# Nanobody mutants against a Planctomycetales glyoxalase-like domain protein

The target is a glyoxalase-like domain protein from Planctomycetales.

Target sequence: MPQTNPAIQELVPLLYVEDASRSTEFYCDQLGFEMKLKWEPEGNLAWCRLERGNAALMLQLACPDEDGTAAERCKGVGFFFLCDDAQAVYEELSSRGLTLEPPQVAFYGMNQLFMKDPDGYQLCFQNQVELAVE

Starting nanobody, numbered sequentially rather than by an antibody scheme: QVQLQESGGGLVQPGGSLRLSCAASGFTSSITNEYWVRQAPEKGLEWVSTILMKNGNTYYKDSVKGRFTVSRDNAKNTLYLQMNSLKPEDAAQYYCAALVKIGKRSIAYRGQGTQVTVSS

Computed backbone of the complex, before any changes:
């Protein structure tokens, strides 16, 4: 057989959420994501794909009987978005009314803006920072 | 391109006060924010306080709110940290730092630090 393996091209997380309207308001209106695809059985948003630049994620309305609580679903995972300038993202989001602490520079050379979405999923917008020699 | 020099550390009793200074020199016009971090022995760096150059807004770690005040004298290019009601857990090497943006580059500068010791 030829040594051709199929490429894995990207990872797109699926986040189960308590309230699809609340989450889309957060990601689209506040964080500037654009809804590219949706599924609305009986007129109610059940699933969507959101994009900003090269970043993508999906939201799905949780089923309480099968998908646990919001607190259980967000444990053990964090979503790190690489961006051009976390300080600029902070200023943009603050101007839209989000209350955030400014980004902080980690010892491994990333300026990191942390926040949580409405369900408690940890988000971080970060960019590489050169650490100047002391 | 930016040099930071801290001073004002020392030994203080619990409940006492110190004022740290950080003189900045070099290419300081591109600083977007200045901040204080600290490191106790065998611990990682801990963020303490930030001041934004754009609007002068200040931010504090919860454990120091109400006790510490960050400020800047723009004419002297000097950042200050007024520390009141000091506790033993505040003892650390304190570093002043500046985030600089030049075009698309982001560069963090940090000084050599000044020691704060809190003991009875």
């Amino acid at each position: 057989m030829p040594q051709t393996n199929p490429a894995i091209q990207e990872l797109v997380p699926l986040l189960y959420v308590e309230d699809a309207s609340r989450s889309t308001e957060f990601y689209c209106d506040q964080l500037g994501f654009e809804m590219k695809l949706k599924w609305e059985p009986e007129g109610n948003l059940a699933w969507c794909r959101l994009e900003r630049g090269n970043a993508a994620l999906m939201l799905q309305l949780a089923c309480p009987d099968e998908d646990g609580t919001a607190a259980e679903r967000c444990k053990g995972v964090g979503f790190f978005f690489l961006c051009d300038d976390a300080q600029a993202v902070y200023e943009e989001l603050s101007s839209r009314g989000l209350t955030l602490e400014p980004p902080q520079v980690a010892f491994y050379g990333m300026n990191q803006l942390f926040m949580k979405d409405p369900d408690g999923y940890q988000l971080c917008f970060q960019n590489q920072v050169e650490l100047a020699v002391e | 391109q930016v040099q930071l020099q801290e001073s004002g550390g020392g030994l203080v009793q619990p409940g006492g006060s110190l004022r740290l200074s950080c003189a900045a020199s070099g290419f300081t016009s591109s600083i977007t924010n200045e901040y204080w971090v600290r490191q106790a022995p065998e611990k990682g760096l801990e963020w303490v306080s930030t001041i934004l150059m754009k609007n002068g807004n200040t931010y504090y770690k919860d454990s120091v709110k109400g006790r510490f005040t960050v400020s800047r004298d723009n004419a002297k290019n000097t950042l200050y940290l007024q520390m009141n009601s000091l506790k033993p857990e505040d003892a650390a090497q304190y570093y002043c730092a500046a985030l600089v943006k030049i075009g698309k580059r982001s560069i963090a500068y940090r000084g050599q630090g000044t020691q704060v010791t809190v003991s009875s």

All structures and effects on binding are computed predictions, not measurements.

## 1. Mutant K101D

K101D reverses the charge of a binder CDR3 lysine that lies against target D85 and forms a salt bridge with it. The predicted binding outcome, compared with the starting design, is a large loss. The mutant cannot be placed reliably on the target, plausibly because aspartate turns attraction to D85 into repulsion. The start remains the running best.

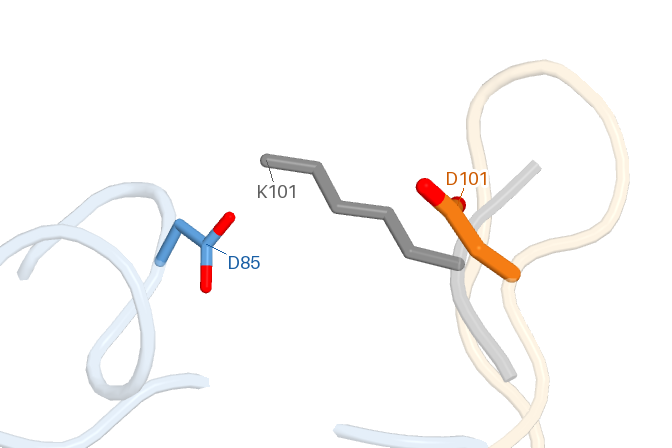
K101D near target D85, with the old side chain gray, the new one orange and the target blue. Only one of the repeated predictions is pictured each time, with dashes for its possible hydrogen bonds; the text goes by what most predictions agree on, which may be fewer bonds.

## 2. Mutant T32V

T32V replaces a hydroxyl with a methyl group at a CDR1 residue that has no persistent target contact. The model suggests that the swap leaves affinity higher than before. Valine makes no lasting contact here either, so the contacts do not explain the gain. T32V is carried forward.

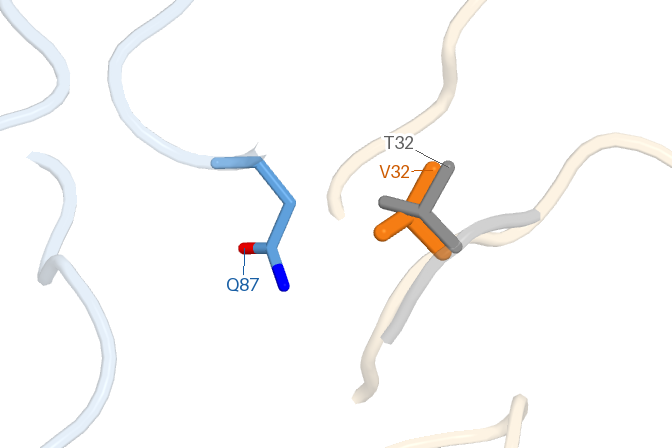
T32V near target Q87.

## 3. Mutant L99A/Y109F

L99A/Y109F trims two CDR3 side chains: L99, which rests on target V129, and Y109, which rests on target A132. With both swaps applied, binding is predicted to be greatly reduced. No dependable bound arrangement emerges. Losing the leucine's bulk or the tyrosine's hydroxyl could be responsible, and this mutant cannot separate them.

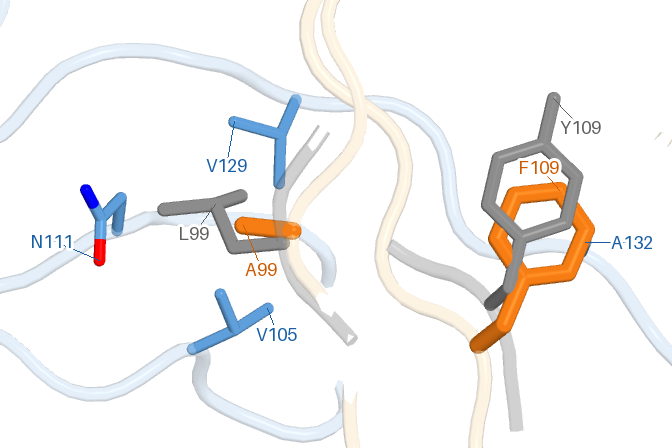
L99A/Y109F with target V105, N111, V129 and A132.

## 4. Mutant L99Q

L99Q puts an amide in place of the binder leucine that meets target V129. Due to this swap, the modelled interaction is severely undermined. The complex is too uncertain for contacts to be read. Glutamine is close to leucine in size, suggesting that polarity is poorly tolerated beside the target valine.

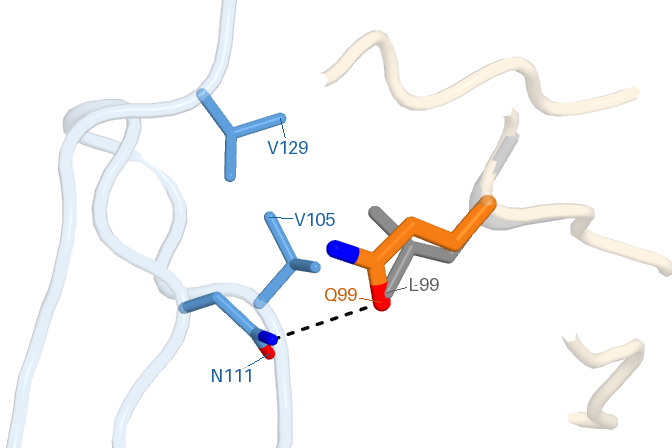
L99Q with target V105, N111 and V129.

## 5. Mutant Y109I

Y109I exchanges the CDR3 ring lying against target A132 for a shorter, branched side chain. Predicted affinity following the swap turns out lower. Isoleucine only grazes A132, while binder Y35 and L99 lose their packing against target V105 and V129, respectively. The ring's reach may help seat this end of the loop.

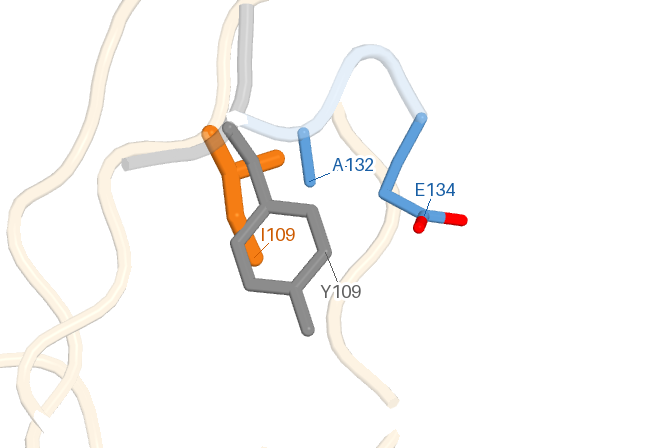
Y109I with target A132 and E134.

## 6. Mutant L52D

L52D introduces a charge where a CDR2 leucine covers target Y90 and P102. Against the running best, the computed binding outcome is a loss. Aspartate hydrogen bonds to Y90 but gives up the leucine's packing, and binder L99 loosens from target V129. The new bond probably cannot repay the lost nonpolar contact and the cost of partly burying a carboxylate.

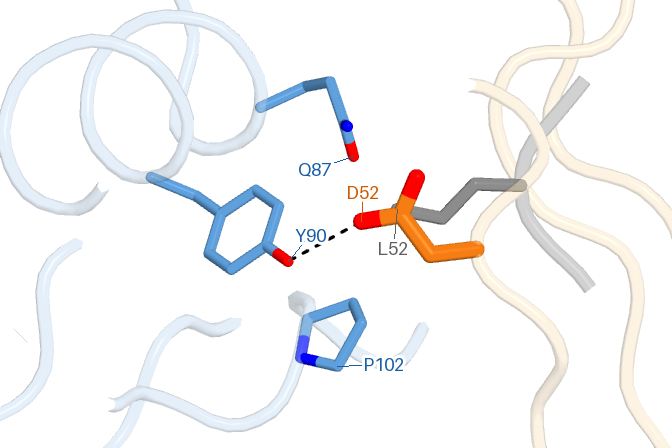
L52D with target Q87, Y90 and P102.

## 7. Mutant L52I

L52I replaces the same binder leucine, on target Y90 and P102, with its isomer. The model suggests that this leaves affinity lower than before. Isoleucine keeps P102 but loses Y90, and binder L99 again loosens from target V129. Hydrophobicity alone appears insufficient, since branching nearer the backbone changes which surfaces the side chain can reach.

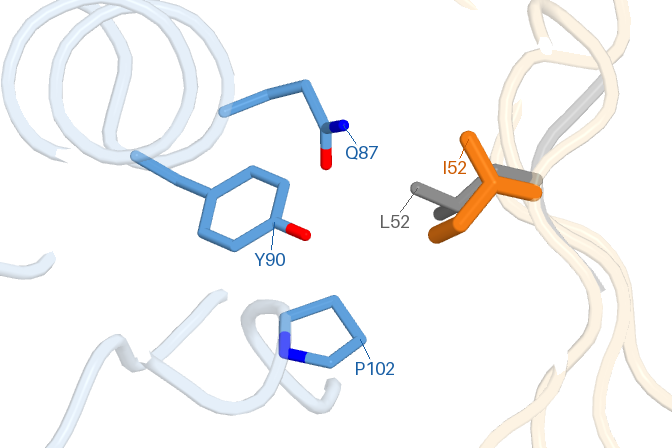
L52I with target Q87, Y90 and P102.

## 8. Mutant Y59F/S106Q

Y59F/S106Q alters two loops. In CDR2, Y59 hydrogen bonds to target Y90 and leans on P102. In CDR3, S106 touches target V129 and pairs its backbone with that of E130. With both swaps applied, binding is expected to be enhanced.

Binder F59 retains target P102 without the bond to Y90. Binder Q106 keeps the serine's contacts and adds hydrogen bonds to target D85 and N127, although binder L99 eases off target V129. Glutamine's longer reach is a plausible source of the gain, but neither swap is tested alone. Both join T32V in the running best.

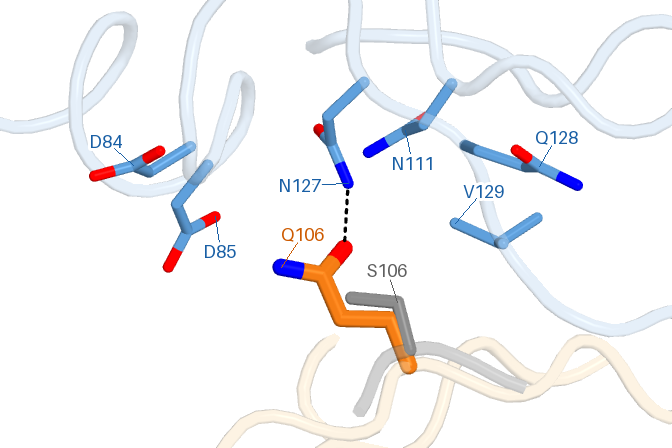
S106Q with target D84, D85, N111, N127, Q128 and V129.

## 9. Mutant L52Y

L52Y places an aromatic ring where the binder leucine spans target Y90 and P102. Due to the swap, the predicted interaction is strongly undermined. Tyrosine contacts target Y90 and Q87 and hydrogen bonds to the latter, but neither it nor binder T50 holds on to target P102. The ring may be too large to sit as leucine does.

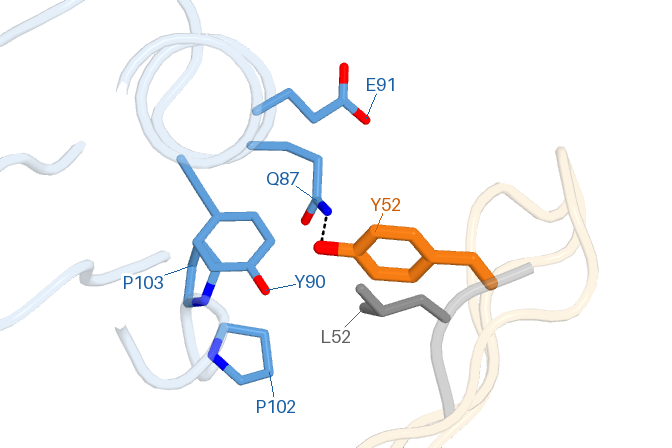
L52Y with target Q87, Y90, E91, P102 and P103.

## 10. Mutant T58A

T58A shortens a CDR2 threonine that does not consistently touch the target. Computed affinity following the swap turns out essentially unchanged. Alanine is similarly uninvolved, and contact with target E101 passes from binder W47 to F59. This side chain seems to contribute little, and the swap is not kept.

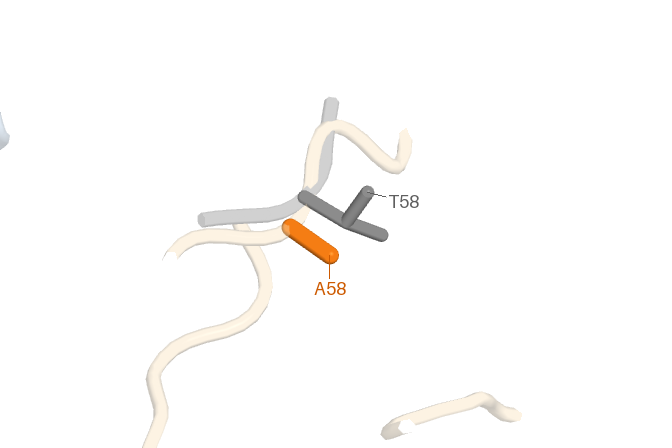
T58A, with no target residue near enough to be drawn.

## 11. Mutant L99R/K101Y

L99R/K101Y changes binder L99, now only brushing target Q87, V105, N111 and V129, and binder K101, salt bridged to target D85. Relative to the running best, the predicted binding outcome is a large loss. Arginine lies against N111 and hydrogen bonds to Q87, which loses its bond to binder N33. Tyrosine offers D85 a neutral hydrogen bond. A bulky charge near the valines and the missing salt bridge may both contribute.

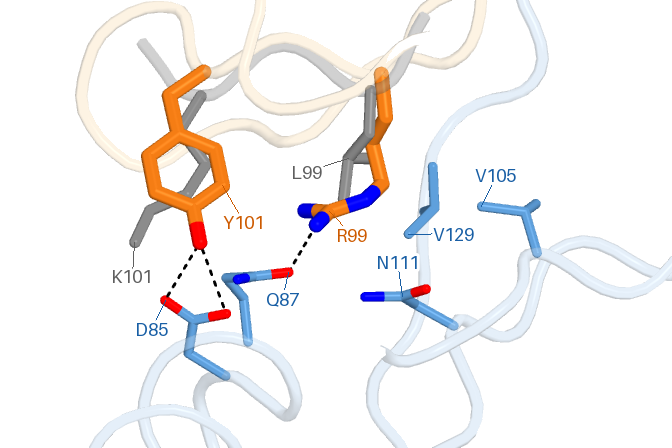
L99R/K101Y with target D85, Q87, V105, N111 and V129.

## 12. Mutant L52M/L99N

L52M/L99N replaces the binder leucine on target Y90 and P102 and the one loosely touching target Q87, V105, N111 and V129. The model suggests that the pair leaves affinity far lower than before. Methionine keeps Y90 and P102 and adds Q87, and binder W47 gains contact with P102, whereas asparagine merely skims V105. By analogy with L99Q, the polar residue at 99 is the likelier cause, though L52M may share the cost.

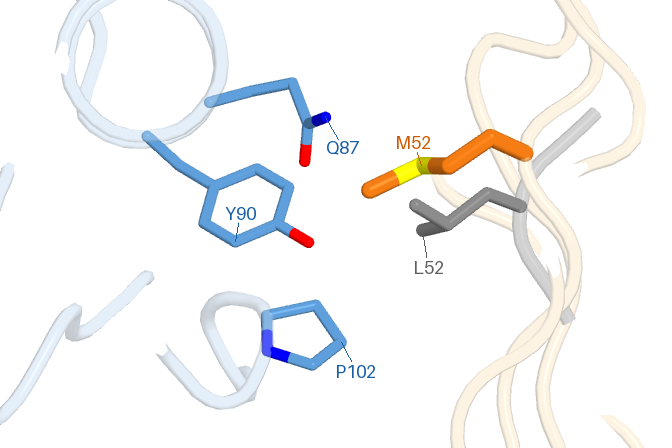
L52M with target Q87, Y90 and P102.

## 13. Mutant K101T

K101T removes the CDR3 charge that pairs with target D85. With this swap applied, modelled binding is reduced. The short, neutral threonine finds no stable partner. Together with the larger penalty for K101D, this suggests that removing the attraction is costly and reversing it more so.

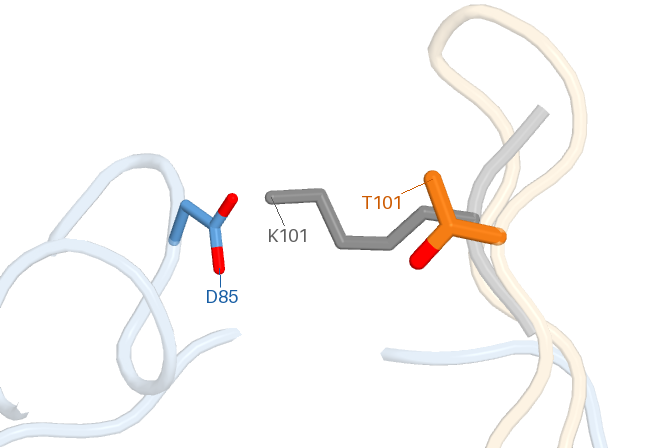
K101T near target D85.

## 14. Mutant A108L

A108L enlarges a CDR3 alanine that sits on target V105 and forms backbone hydrogen bonds with E130 and A132. The predicted interaction is largely undisturbed by the swap. Leucine preserves these contacts and reaches target F107 and L131. Binder V37, L45 and A97 also meet F107, while binder W47 leaves target E101. The contacts do not explain why the broader interface brings no gain, and alanine stays.

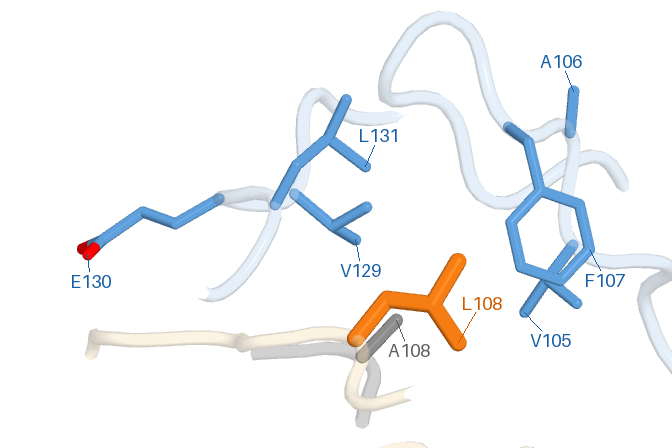
A108L with target V105, A106, F107, V129, E130 and L131.

## 15. Mutant R105W

R105W substitutes a neutral aromatic residue for the CDR3 arginine salt bridged to target E130. Modelled affinity following the swap turns out lower. Tryptophan makes no sustained target contact. A hydrogen bond appears between binder Q112 and target E134, but apparently does not make up for the lost charge pair.

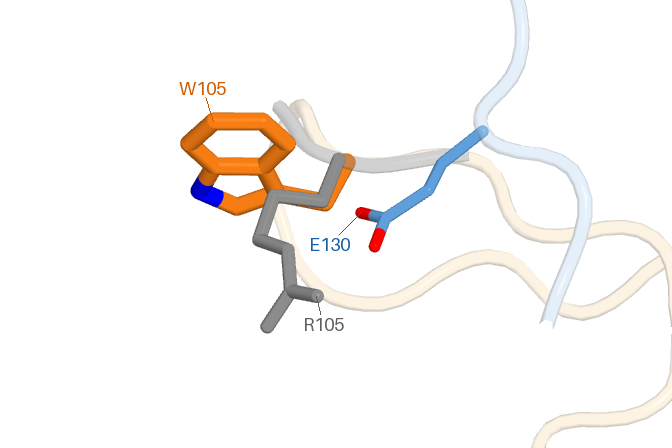
R105W near target E130.

## 16. Mutant N33Y

N33Y lengthens a CDR1 residue that hydrogen bonds to target Q87. With the running best as the point of comparison, the predicted binding outcome is a gain. Tyrosine bonds instead to target N111 and the backbone of P103 and V105. Binder L99 settles back onto target V129, while binder W47 and L52 release target E101 and P102, respectively. The rigid ring probably carries its hydroxyl to polar groups beyond asparagine's reach. N33Y is carried forward.

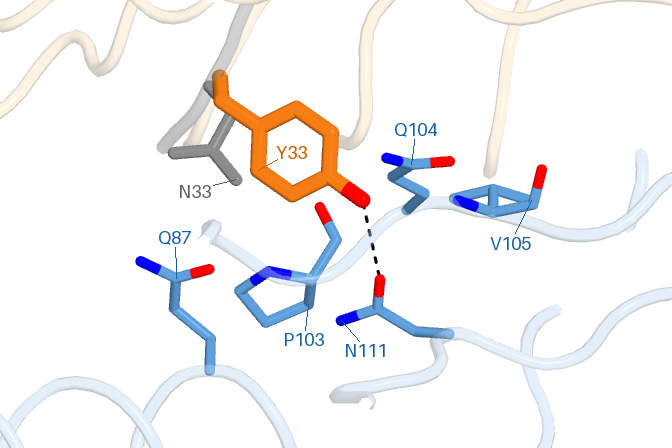
N33Y with target Q87, P103, Q104, V105 and N111.

## 17. Mutant V32W/T50I

V32W/T50I enlarges binder V32, which now rests against target Q87, and binder T50, which contacts target P102. The model suggests that these swaps leave affinity much lower than before. Tryptophan covers target D85 and Q87 and isoleucine keeps P102, but binder L52 loses target Y90. The extra bulk may displace CDR2, although neither swap can be singled out.

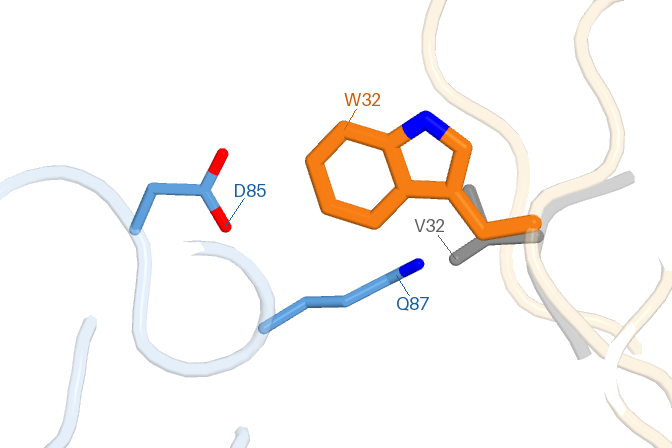
V32W with target D85 and Q87.

## The best design and what the predictions favor

The highest-ranked variant is T32V/N33Y/Y59F/S106Q. It has a confidently modelled interface and is predicted to bind far better than the start.

Final sequence: QVQLQESGGGLVQPGGSLRLSCAASGFTSSIVYEYWVRQAPEKGLEWVSTILMKNGNTFYKDSVKGRFTVSRDNAKNTLYLQMNSLKPEDAAQYYCAALVKIGKRQIAYRGQGTQVTVSS

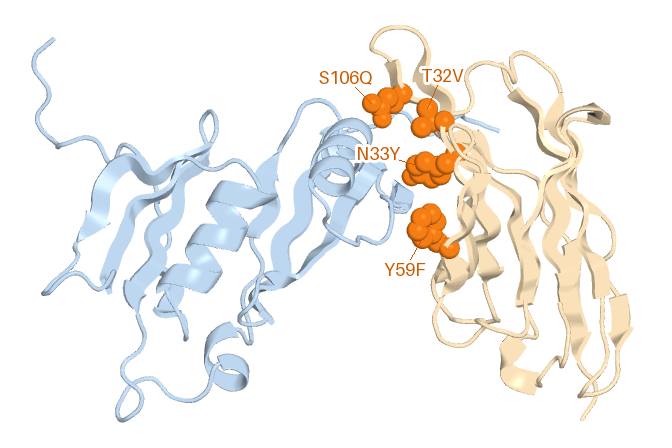
The final complex, with the target pale blue, the binder pale orange and side chains that differ from the start as orange spheres.

In CDR3, the predictions favor positive side chains at 101 and 105, facing target D85 and E130, and a backbone at 106 and 108 that pairs with target E130 and A132. They also favor a nonpolar leucine at 99, beside target V105 and V129, and tyrosine over isoleucine at 109. In CDR2, leucine at 52 suits the surface around target Y90 better than an acid, its own isomer or a larger ring.

Longer hydrogen-bonding side chains are favored where they find partners: tyrosine at 33 reaches target N111 and nearby backbone, and glutamine at 106, assessed only alongside phenylalanine at 59, reaches target D85 and N127. Valine is preferred to threonine at 32, while T58A and A108L make little difference.

The predictions argue against neutralizing or reversing the CDR3 charges, placing polar residues at 99, and enlarging 32 and 50 together. Added contacts do not by themselves improve predicted binding, particularly when they come at the expense of a salt bridge or well-fitted packing.